Student: What surface of the target, the Ignicoccus UPF0201 protein Igni_0958, does this minibinder cover?

The target sequence is: MRVRVEAEVRPTEDPNKVLKALRNLFNMEFKLVERGRGWASWVGESEDLTSLLPLKRAIQAKAVDETFYKYLKRLSKGTQNLLIFKLNKQAAYAGTPSLAEEDVESPLGAITVEVEAEDVKKVIAWLTGKEGEVSGRDEDSSVRQNG

The starting binder is: MSYEEIRRRLAELGRVRDPDEKMARIYRLFLALEERSEDQEVRNLAYEGKSKSREYFFKHLKMSPEEKARELEELSERARRVLELAIERARERQ

A model of the two together, with the target as the first chain:
Amino acid sequence: MRVRVEAEVRPTEDPNKVLKALRNLFNMEFKLVERGRGWASWVGESEDLTSLLPLKRAIQAKAVDETFYKYLKRLSKGTQNLLIFKLNKQAAYAGTPSLAEEDVESPLGAITVEVEAEDVKKVIAWLTGKEGEVSGRDEDSSVRQNG
Amino acid sequence: MSYEEIRRRLAELGRVRDPDEKMARIYRLFLALEERSEDQEVRNLAYEGKSKSREYFFKHLKMSPEEKARELEELSERARRVLELAIERARERQ
């Protein structure tokens, strides 16, 4: 399992503010990667699902779990082991998890999150508190009576 | 990952039937090229390819098979060109 998080830092942006946005939502170490022409990226990687715990807590605290669940499930169609989604940088700076569907409004970028796992649907369910609802595939567990 | 391993994986793309799986592999090859190269131009080109290949996953459910095949061909060829440049630049550093 691998989680990778990237966010571009434009020439006019303060790298530390972008880093704060990232640390509000992810528990991992970030390094600054130069891209040339005054551009850089914060890049973080973790092999541990707990790197997403701040994001999971923020989703719950802001009551956007259903929105995240539906959207991420749609994005995960077609690939069982790879999920890529984007979050709004300004919202993340304020501690708010906000999905960025397409980068039409802000050409300067978003936070990109990549998850590689054996089954990304399980990661989505964990992240959004929907583990019981995914249990149409809950093989041996009878703890929850979802089907 | 070595440049020879990247070359081998590029060659193996022809055996991948699922277009979405093929694009996931292309994405990882650009990532490997970006991480491996010490040359700034190669790193930037790999980053651009990585960015374009991941955009596929936001639109692939609305793409026809023909559109997917076209993007796969374009990005596979781009990955090959970036690899060749990376190898040439690595030789020049020696």

Tutor: Its second and third helices lie across the target's strands and a neighbouring helix. That surface combines hydrophobic Leu75, Leu82 and Ile84 with charged residues such as Arg4, Glu6, Arg35 and Glu116. All structures and binding outcomes here are computed predictions, not measurements. Each design is compared with its parent, the best design so far.

Student: What comes of p.Leu31Trp/p.Glu34Gln/p.Phe58Tyr? On the target, Leu31 touches Arg4, Glu34 pairs with Arg35 near Glu6, and Phe58 rests against Leu75, Ile84, Phe85 and Lys86.

Tutor: A large predicted loss, with no reliable placement of the binder. Extra bulk or the missing salt bridge may matter, but there are no contacts to check.

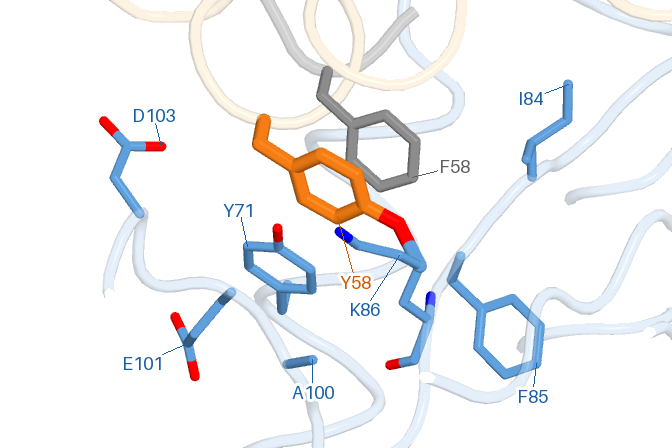
The binder's p.Phe58Tyr near target Ile84, Phe85 and Lys86, with the old side chain gray, the new one orange and target residues blue. Here and below, any dashes link polar atoms that lie close in one sampled model; only those that persist from model to model count as bonds in the text.

Student: And p.Arg43Asn/p.Glu55Gly/p.Phe57Asp? Arg43 sits near target Arg35, Glu55 pairs with target Lys86, and Phe57 grazes the hydrophobic patch.

Tutor: Computed binding goes down sharply. Asn43 has no stable partner, Gly55 hardly reaches Lys86, and Asp57 skims the patch. Removing a salt bridge and placing charge beside hydrophobic residues are both plausible costs.

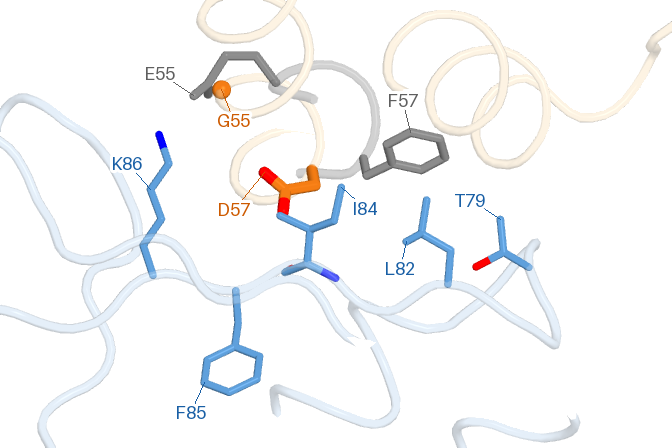
Replacements p.Phe57Asp/p.Glu55Gly near target Leu82, Ile84 and Lys86.

Student: What about p.Tyr27Trp/p.Glu35Gln/p.Phe58Ile? Tyr27 lies on target Ile84 and Glu114, Glu35 pairs with target Arg4 near Glu45, and Phe58 covers the edge of the patch.

Tutor: A large predicted gain makes this the parent. Trp27 keeps the tyrosine's partners and adds target Leu82 and Glu116. Gln35 only brushes Arg4 and Glu45, while Ile58 meets target Phe85, Lys86, Glu101 and Glu102. The broader ring and reduced acid repulsion probably help, though no replacement can be credited alone.

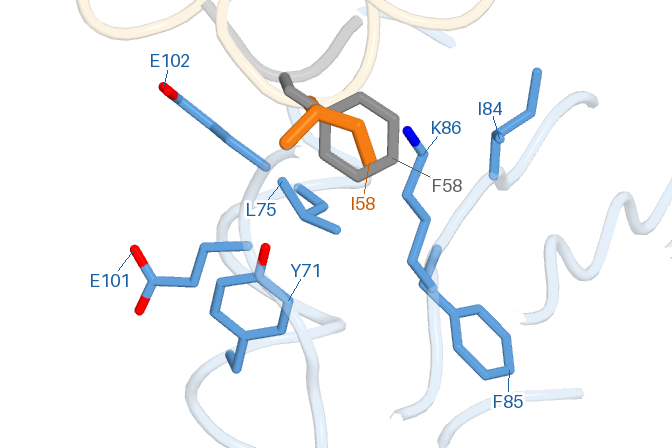
Replacement p.Phe58Ile near target Phe85, Lys86 and Glu101.

Student: How does p.Glu34Lys/p.Ile58Leu/p.Leu61Arg fare? Glu34 still pairs with target Arg35, Ile58 sits as you describe, and Leu61 leans on target Arg74.

Tutor: Predicted affinity decreases greatly, and no dependable complex emerges. Both new positive charges would face target arginines, which suggests repulsion.

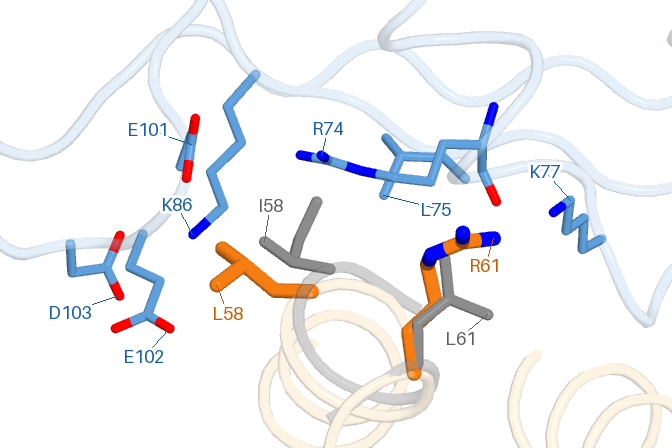
Replacements p.Ile58Leu/p.Leu61Arg, overlaid on the parent's pose, near target Arg74, Leu75 and Lys86.

Student: And p.Arg28Lys/p.Glu34Trp/p.Leu61Gln? Arg28 bonds to target Asn81 and Glu116, while Glu34 and Leu61 meet those same arginines.

Tutor: The predicted loss is large. Lys28 keeps the Glu116 salt bridge, Trp34 lies against target Glu6 and Val43, and Gln61 hydrogen-bonds to the target backbone at Arg74 and Lys77. These apparently cannot offset lost contacts, including the Arg35 pairing.

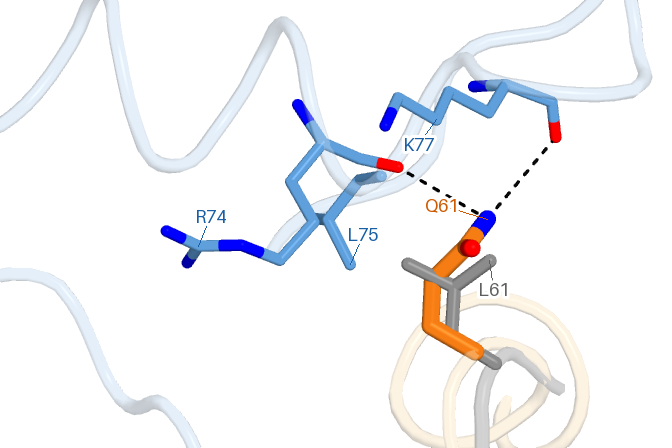
Replacement p.Leu61Gln near target Arg74, Leu75 and Lys77.

Student: What of p.Tyr47Ile/p.Arg54Phe/p.Phe57Ser? Tyr47 hydrogen-bonds to target Glu8 and touches Arg35 and Trp39. Arg54 bridges target Glu6 and Glu114, and Phe57 now rests on target Leu82 and Ile84.

Tutor: Computed binding goes far down, leaving the binder's position uncertain. Giving up polar bonds and aromatic packing together may be too much.

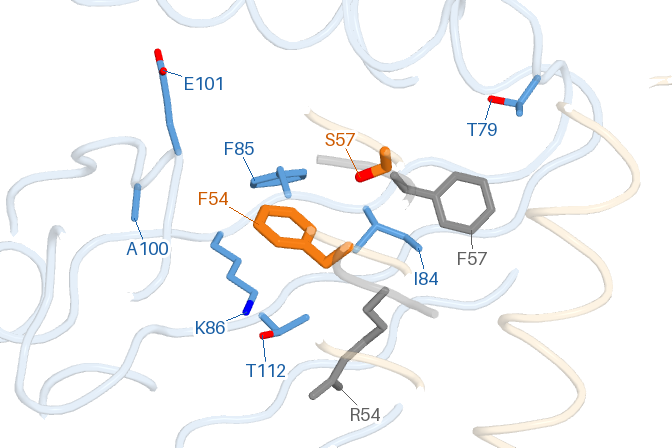
Replacements p.Arg54Phe/p.Phe57Ser near target Ile84, Lys86 and Thr112.

Student: And p.Phe57Leu/p.Leu61Asp/p.Met63Leu? Phe57 is on the patch, Leu61 is against target Arg74, and Met63, in a loop, has no regular partner.

Tutor: Predicted affinity increases, and this becomes the parent. Asp61 adds a salt bridge to Arg74, Leu57 only grazes the patch, and Leu63 stays unengaged. The new charge pair may contribute, but it is not isolated, and the binder's Glu55 loses its own pairing with target Lys86.

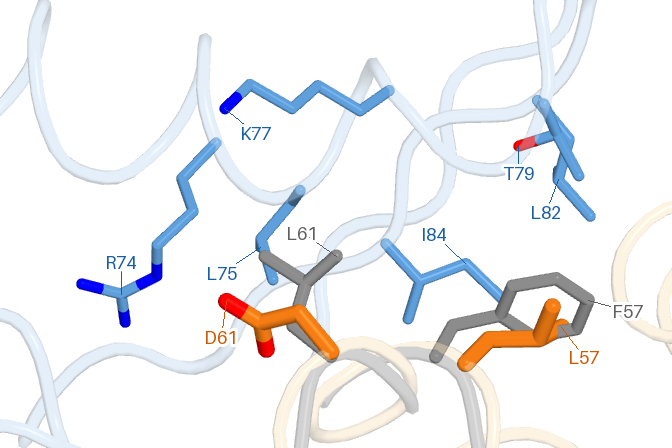
Replacements p.Phe57Leu/p.Leu61Asp near target Arg74, Leu82 and Ile84.

Student: What happens with p.Arg28Asp/p.Leu31Met/p.Ile58Leu? Arg28 pairs with target Glu116, Leu31 touches target Arg4, and Ile58 now sits on target Ile84 and Lys86.

Tutor: There is a large predicted loss. Met31 and Leu58 retain those partners, but Asp28 puts negative charge beside Glu116. Turning attraction into repulsion is the likeliest cause.

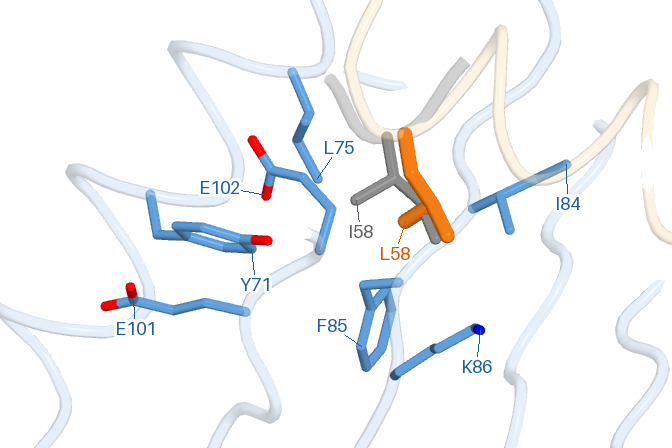
Replacement p.Ile58Leu near target Ile84, Phe85 and Lys86.

Student: And p.Leu31Tyr/p.Arg43Leu/p.Ile58Val? Leu31 and Ile58 start from those same contacts, and Arg43 has no lasting one.

Tutor: Computed binding goes down steeply. Tyr31 hydrogen-bonds to target Arg4 and Glu45, Leu43 stays free, and Val58 holds Ile84 but loses Lys86. Valine may be too short, though the contacts hardly explain so large a drop.

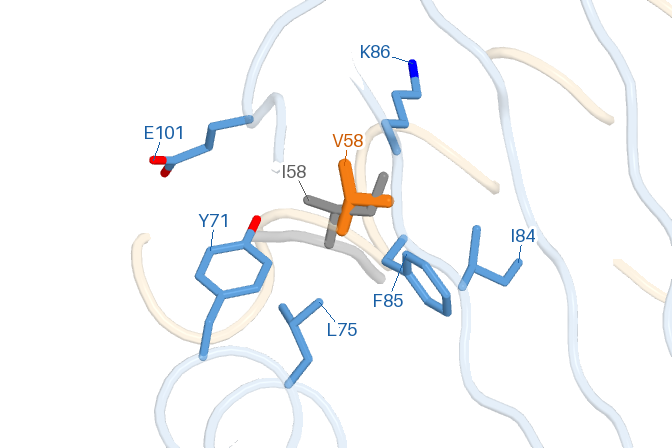
Replacement p.Ile58Val near target Leu75, Ile84 and Lys86.

Student: How about p.Asp18Tyr/p.Arg28Gln/p.Lys62Arg? Loop residue Asp18 brushes target Gly78, Arg28 holds target Glu116, and Lys62 lies near target Arg74.

Tutor: Predicted affinity decreases markedly, and the binder docks differently. Tyr18 grazes Arg74, Gln28 bonds to the target loop from Thr79 to Asn81, and Arg62 pairs with target Glu8. Losing the Glu116 bridge may let the binder shift.

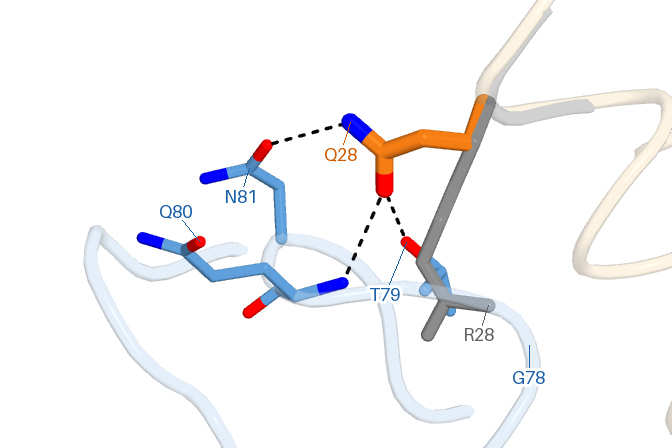
Replacement p.Arg28Gln, with the parent overlaid on the variant's pose, near target Thr79, Gln80 and Asn81.

Student: And p.Tyr47Arg/p.Ile58Leu/p.His60Met? Tyr47 meets target Glu8 and Arg35, Ile58 meets target Ile84 and Lys86, and His60 hydrogen-bonds to the backbone of target Leu75.

Tutor: A large predicted loss, without a trustworthy docking. Arg47 might be repelled by Arg35, and methionine cannot supply histidine's hydrogen bond.

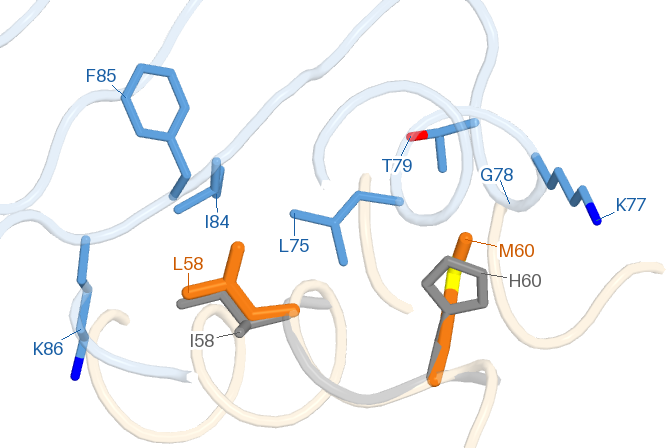
Replacements p.Ile58Leu/p.His60Met, overlaid on the parent's pose, near target Leu75, Ile84 and Lys86.

Student: What does p.Leu31Ile/p.Asn44Tyr/p.Leu57Tyr do? Leu31 touches target Arg4, Asn44 bonds to the backbone of target Arg35, and Leu57 skims the patch.

Tutor: Computed binding goes down. Tyr57 settles across the patch, bonding to the backbone of target Leu75 and Leu82. However, Ile31 scarcely reaches Arg4, Tyr44 trades the backbone bond for contact with target Arg37, and the binder's His60 loses its hydrogen bond. Those costs may outweigh the added packing.

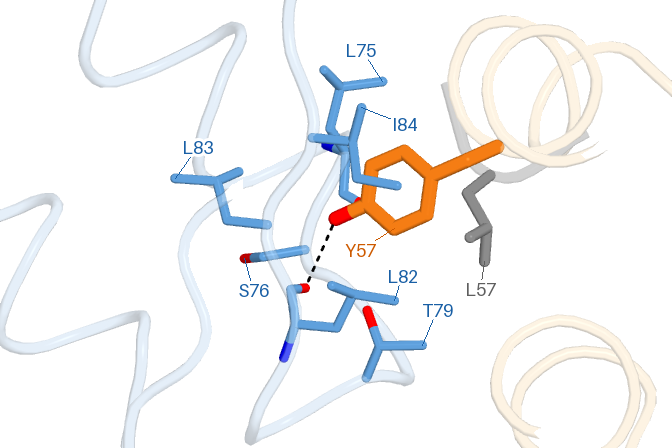
Replacement p.Leu57Tyr near target Leu75, Leu82 and Ile84.

Student: And p.Asp20Trp/p.Glu34Phe/p.Lys50Gly? Asp20 rests on target Gly78, Glu34 pairs with target Arg35, and Lys50 with target Glu6.

Tutor: The predicted loss is large, and the binding mode is unresolved. Both salt bridges are removed, and glycine may also loosen the third helix.

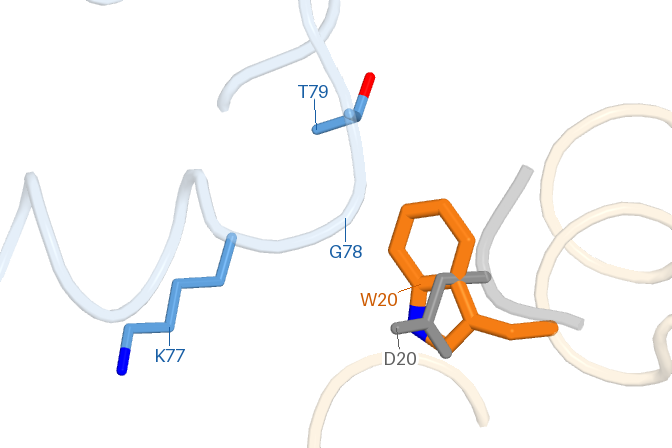
Replacement p.Asp20Trp near target Lys77, Gly78 and Thr79.

Student: What about p.Trp27Ile/p.Glu34Trp/p.Gln35Asn? Trp27 spans target Leu82, Ile84, Glu114 and Glu116, Glu34 holds target Arg35, and Gln35 now hydrogen-bonds to target Glu45.

Tutor: Predicted affinity decreases sharply, with no convincing arrangement of the pair. Isoleucine probably cannot cover the tryptophan's footprint, and the acid facing Arg35 is gone again.

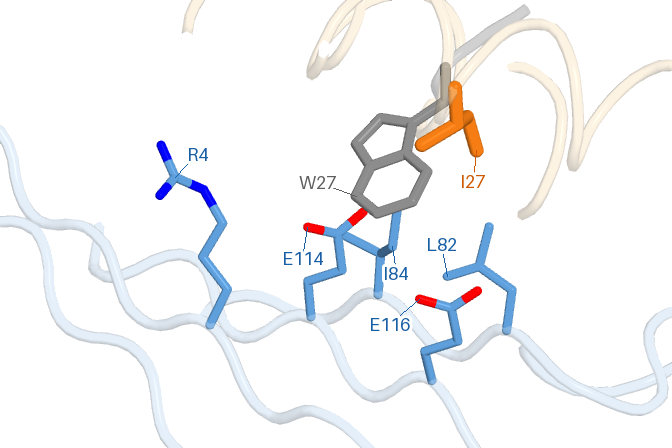
Replacement p.Trp27Ile near target Leu82, Ile84, Glu114 and Glu116.

Student: And p.Gln35Glu/p.Arg54Glu/p.Asp61Leu? Gln35 bonds to target Glu45, Arg54 bridges target Glu6 and Glu114 while lying on Ile84 and Thr112, and Asp61 pairs with target Arg74.

Tutor: Computed binding is about level, so the parent stays. Glu35 pairs with target Arg2, Glu54 still touches Ile84, and Leu61 rests on Arg74. New bonds, including binder Glu34 to target Arg4, may balance the lost bridges and the repulsion near Glu45 and Glu114.

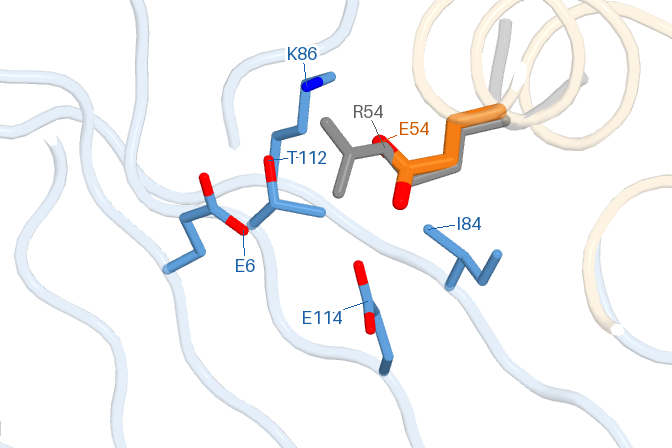
Replacement p.Arg54Glu near target Glu6, Ile84 and Glu114.

Student: How does p.Asp20Gln/p.Arg54Ala/p.Asp61Gly compare? Asp20 touches target Gly78, and Arg54 and Asp61 have those same salt bridges.

Tutor: Predicted affinity is essentially unchanged, and the parent is kept. Gln20 stays on Gly78, Ala54 touches target Ile84, and Gly61 has no consistent partner. The binder's Lys50 picks up target Glu114, perhaps compensating. The bridges from positions 54 and 61 thus appear dispensable.

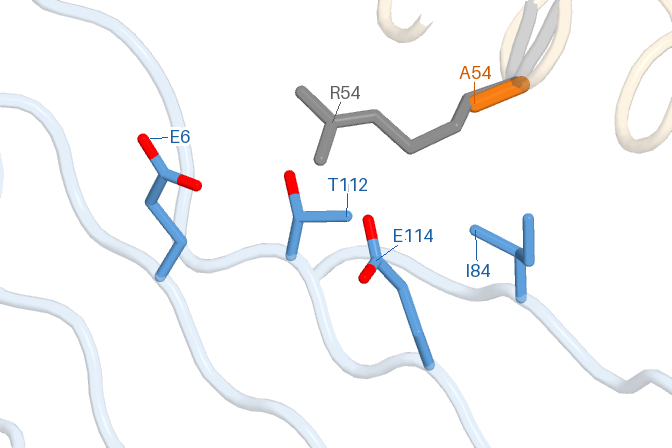
Replacement p.Arg54Ala near target Glu6, Ile84, Thr112 and Glu114.

Student: Which design is best overall?

Tutor: The one carrying p.Tyr27Trp/p.Glu35Gln/p.Phe57Leu/p.Phe58Ile/p.Leu61Asp/p.Met63Leu, a large predicted gain over the start, with a confidently modelled interface.

Its sequence is: MSYEEIRRRLAELGRVRDPDEKMARIWRLFLALEQRSEDQEVRNLAYEGKSKSREYLIKHDKLSPEEKARELEELSERARRVLELAIERARERQ

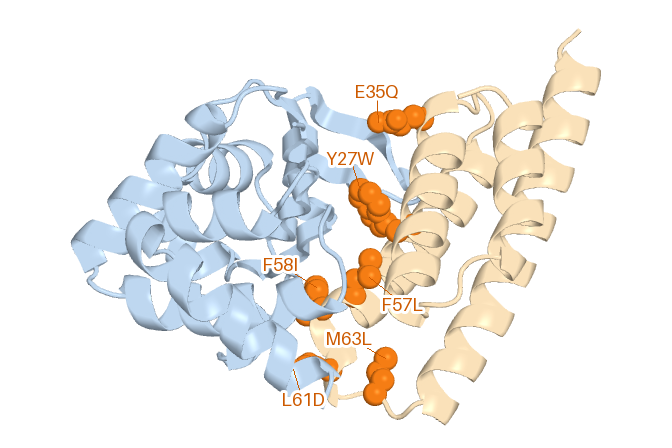
The whole final complex, with the target pale blue, the binder pale orange and side chains that differ from the start as orange spheres.

Student: So what does this target want from a binder?

Tutor: Since the replacements come in groups, each preference is an inference. The predictions favor hydrophobic cover around target Ile84, from a broad tryptophan at binder position 27 and an isoleucine at 58. Around that, they favor matched polar partners: Arg28 for target Glu116, Glu34 for target Arg35, Tyr47 for target Glu8, and perhaps neutral Gln35 beside target Glu45. Leu31 against target Arg4 and the backbone bonds made by Asn44 and His60 also seem worth keeping, while positions 54 and 61 are more tolerant than their salt bridges suggest.

The predictions disfavor designs that replace the binder's Arg28, Glu34 or Tyr47, shrink Trp27, swap Ile58 for leucine or valine, or put a small polar residue at 57 beside the hydrophobic patch, even when new contacts form elsewhere.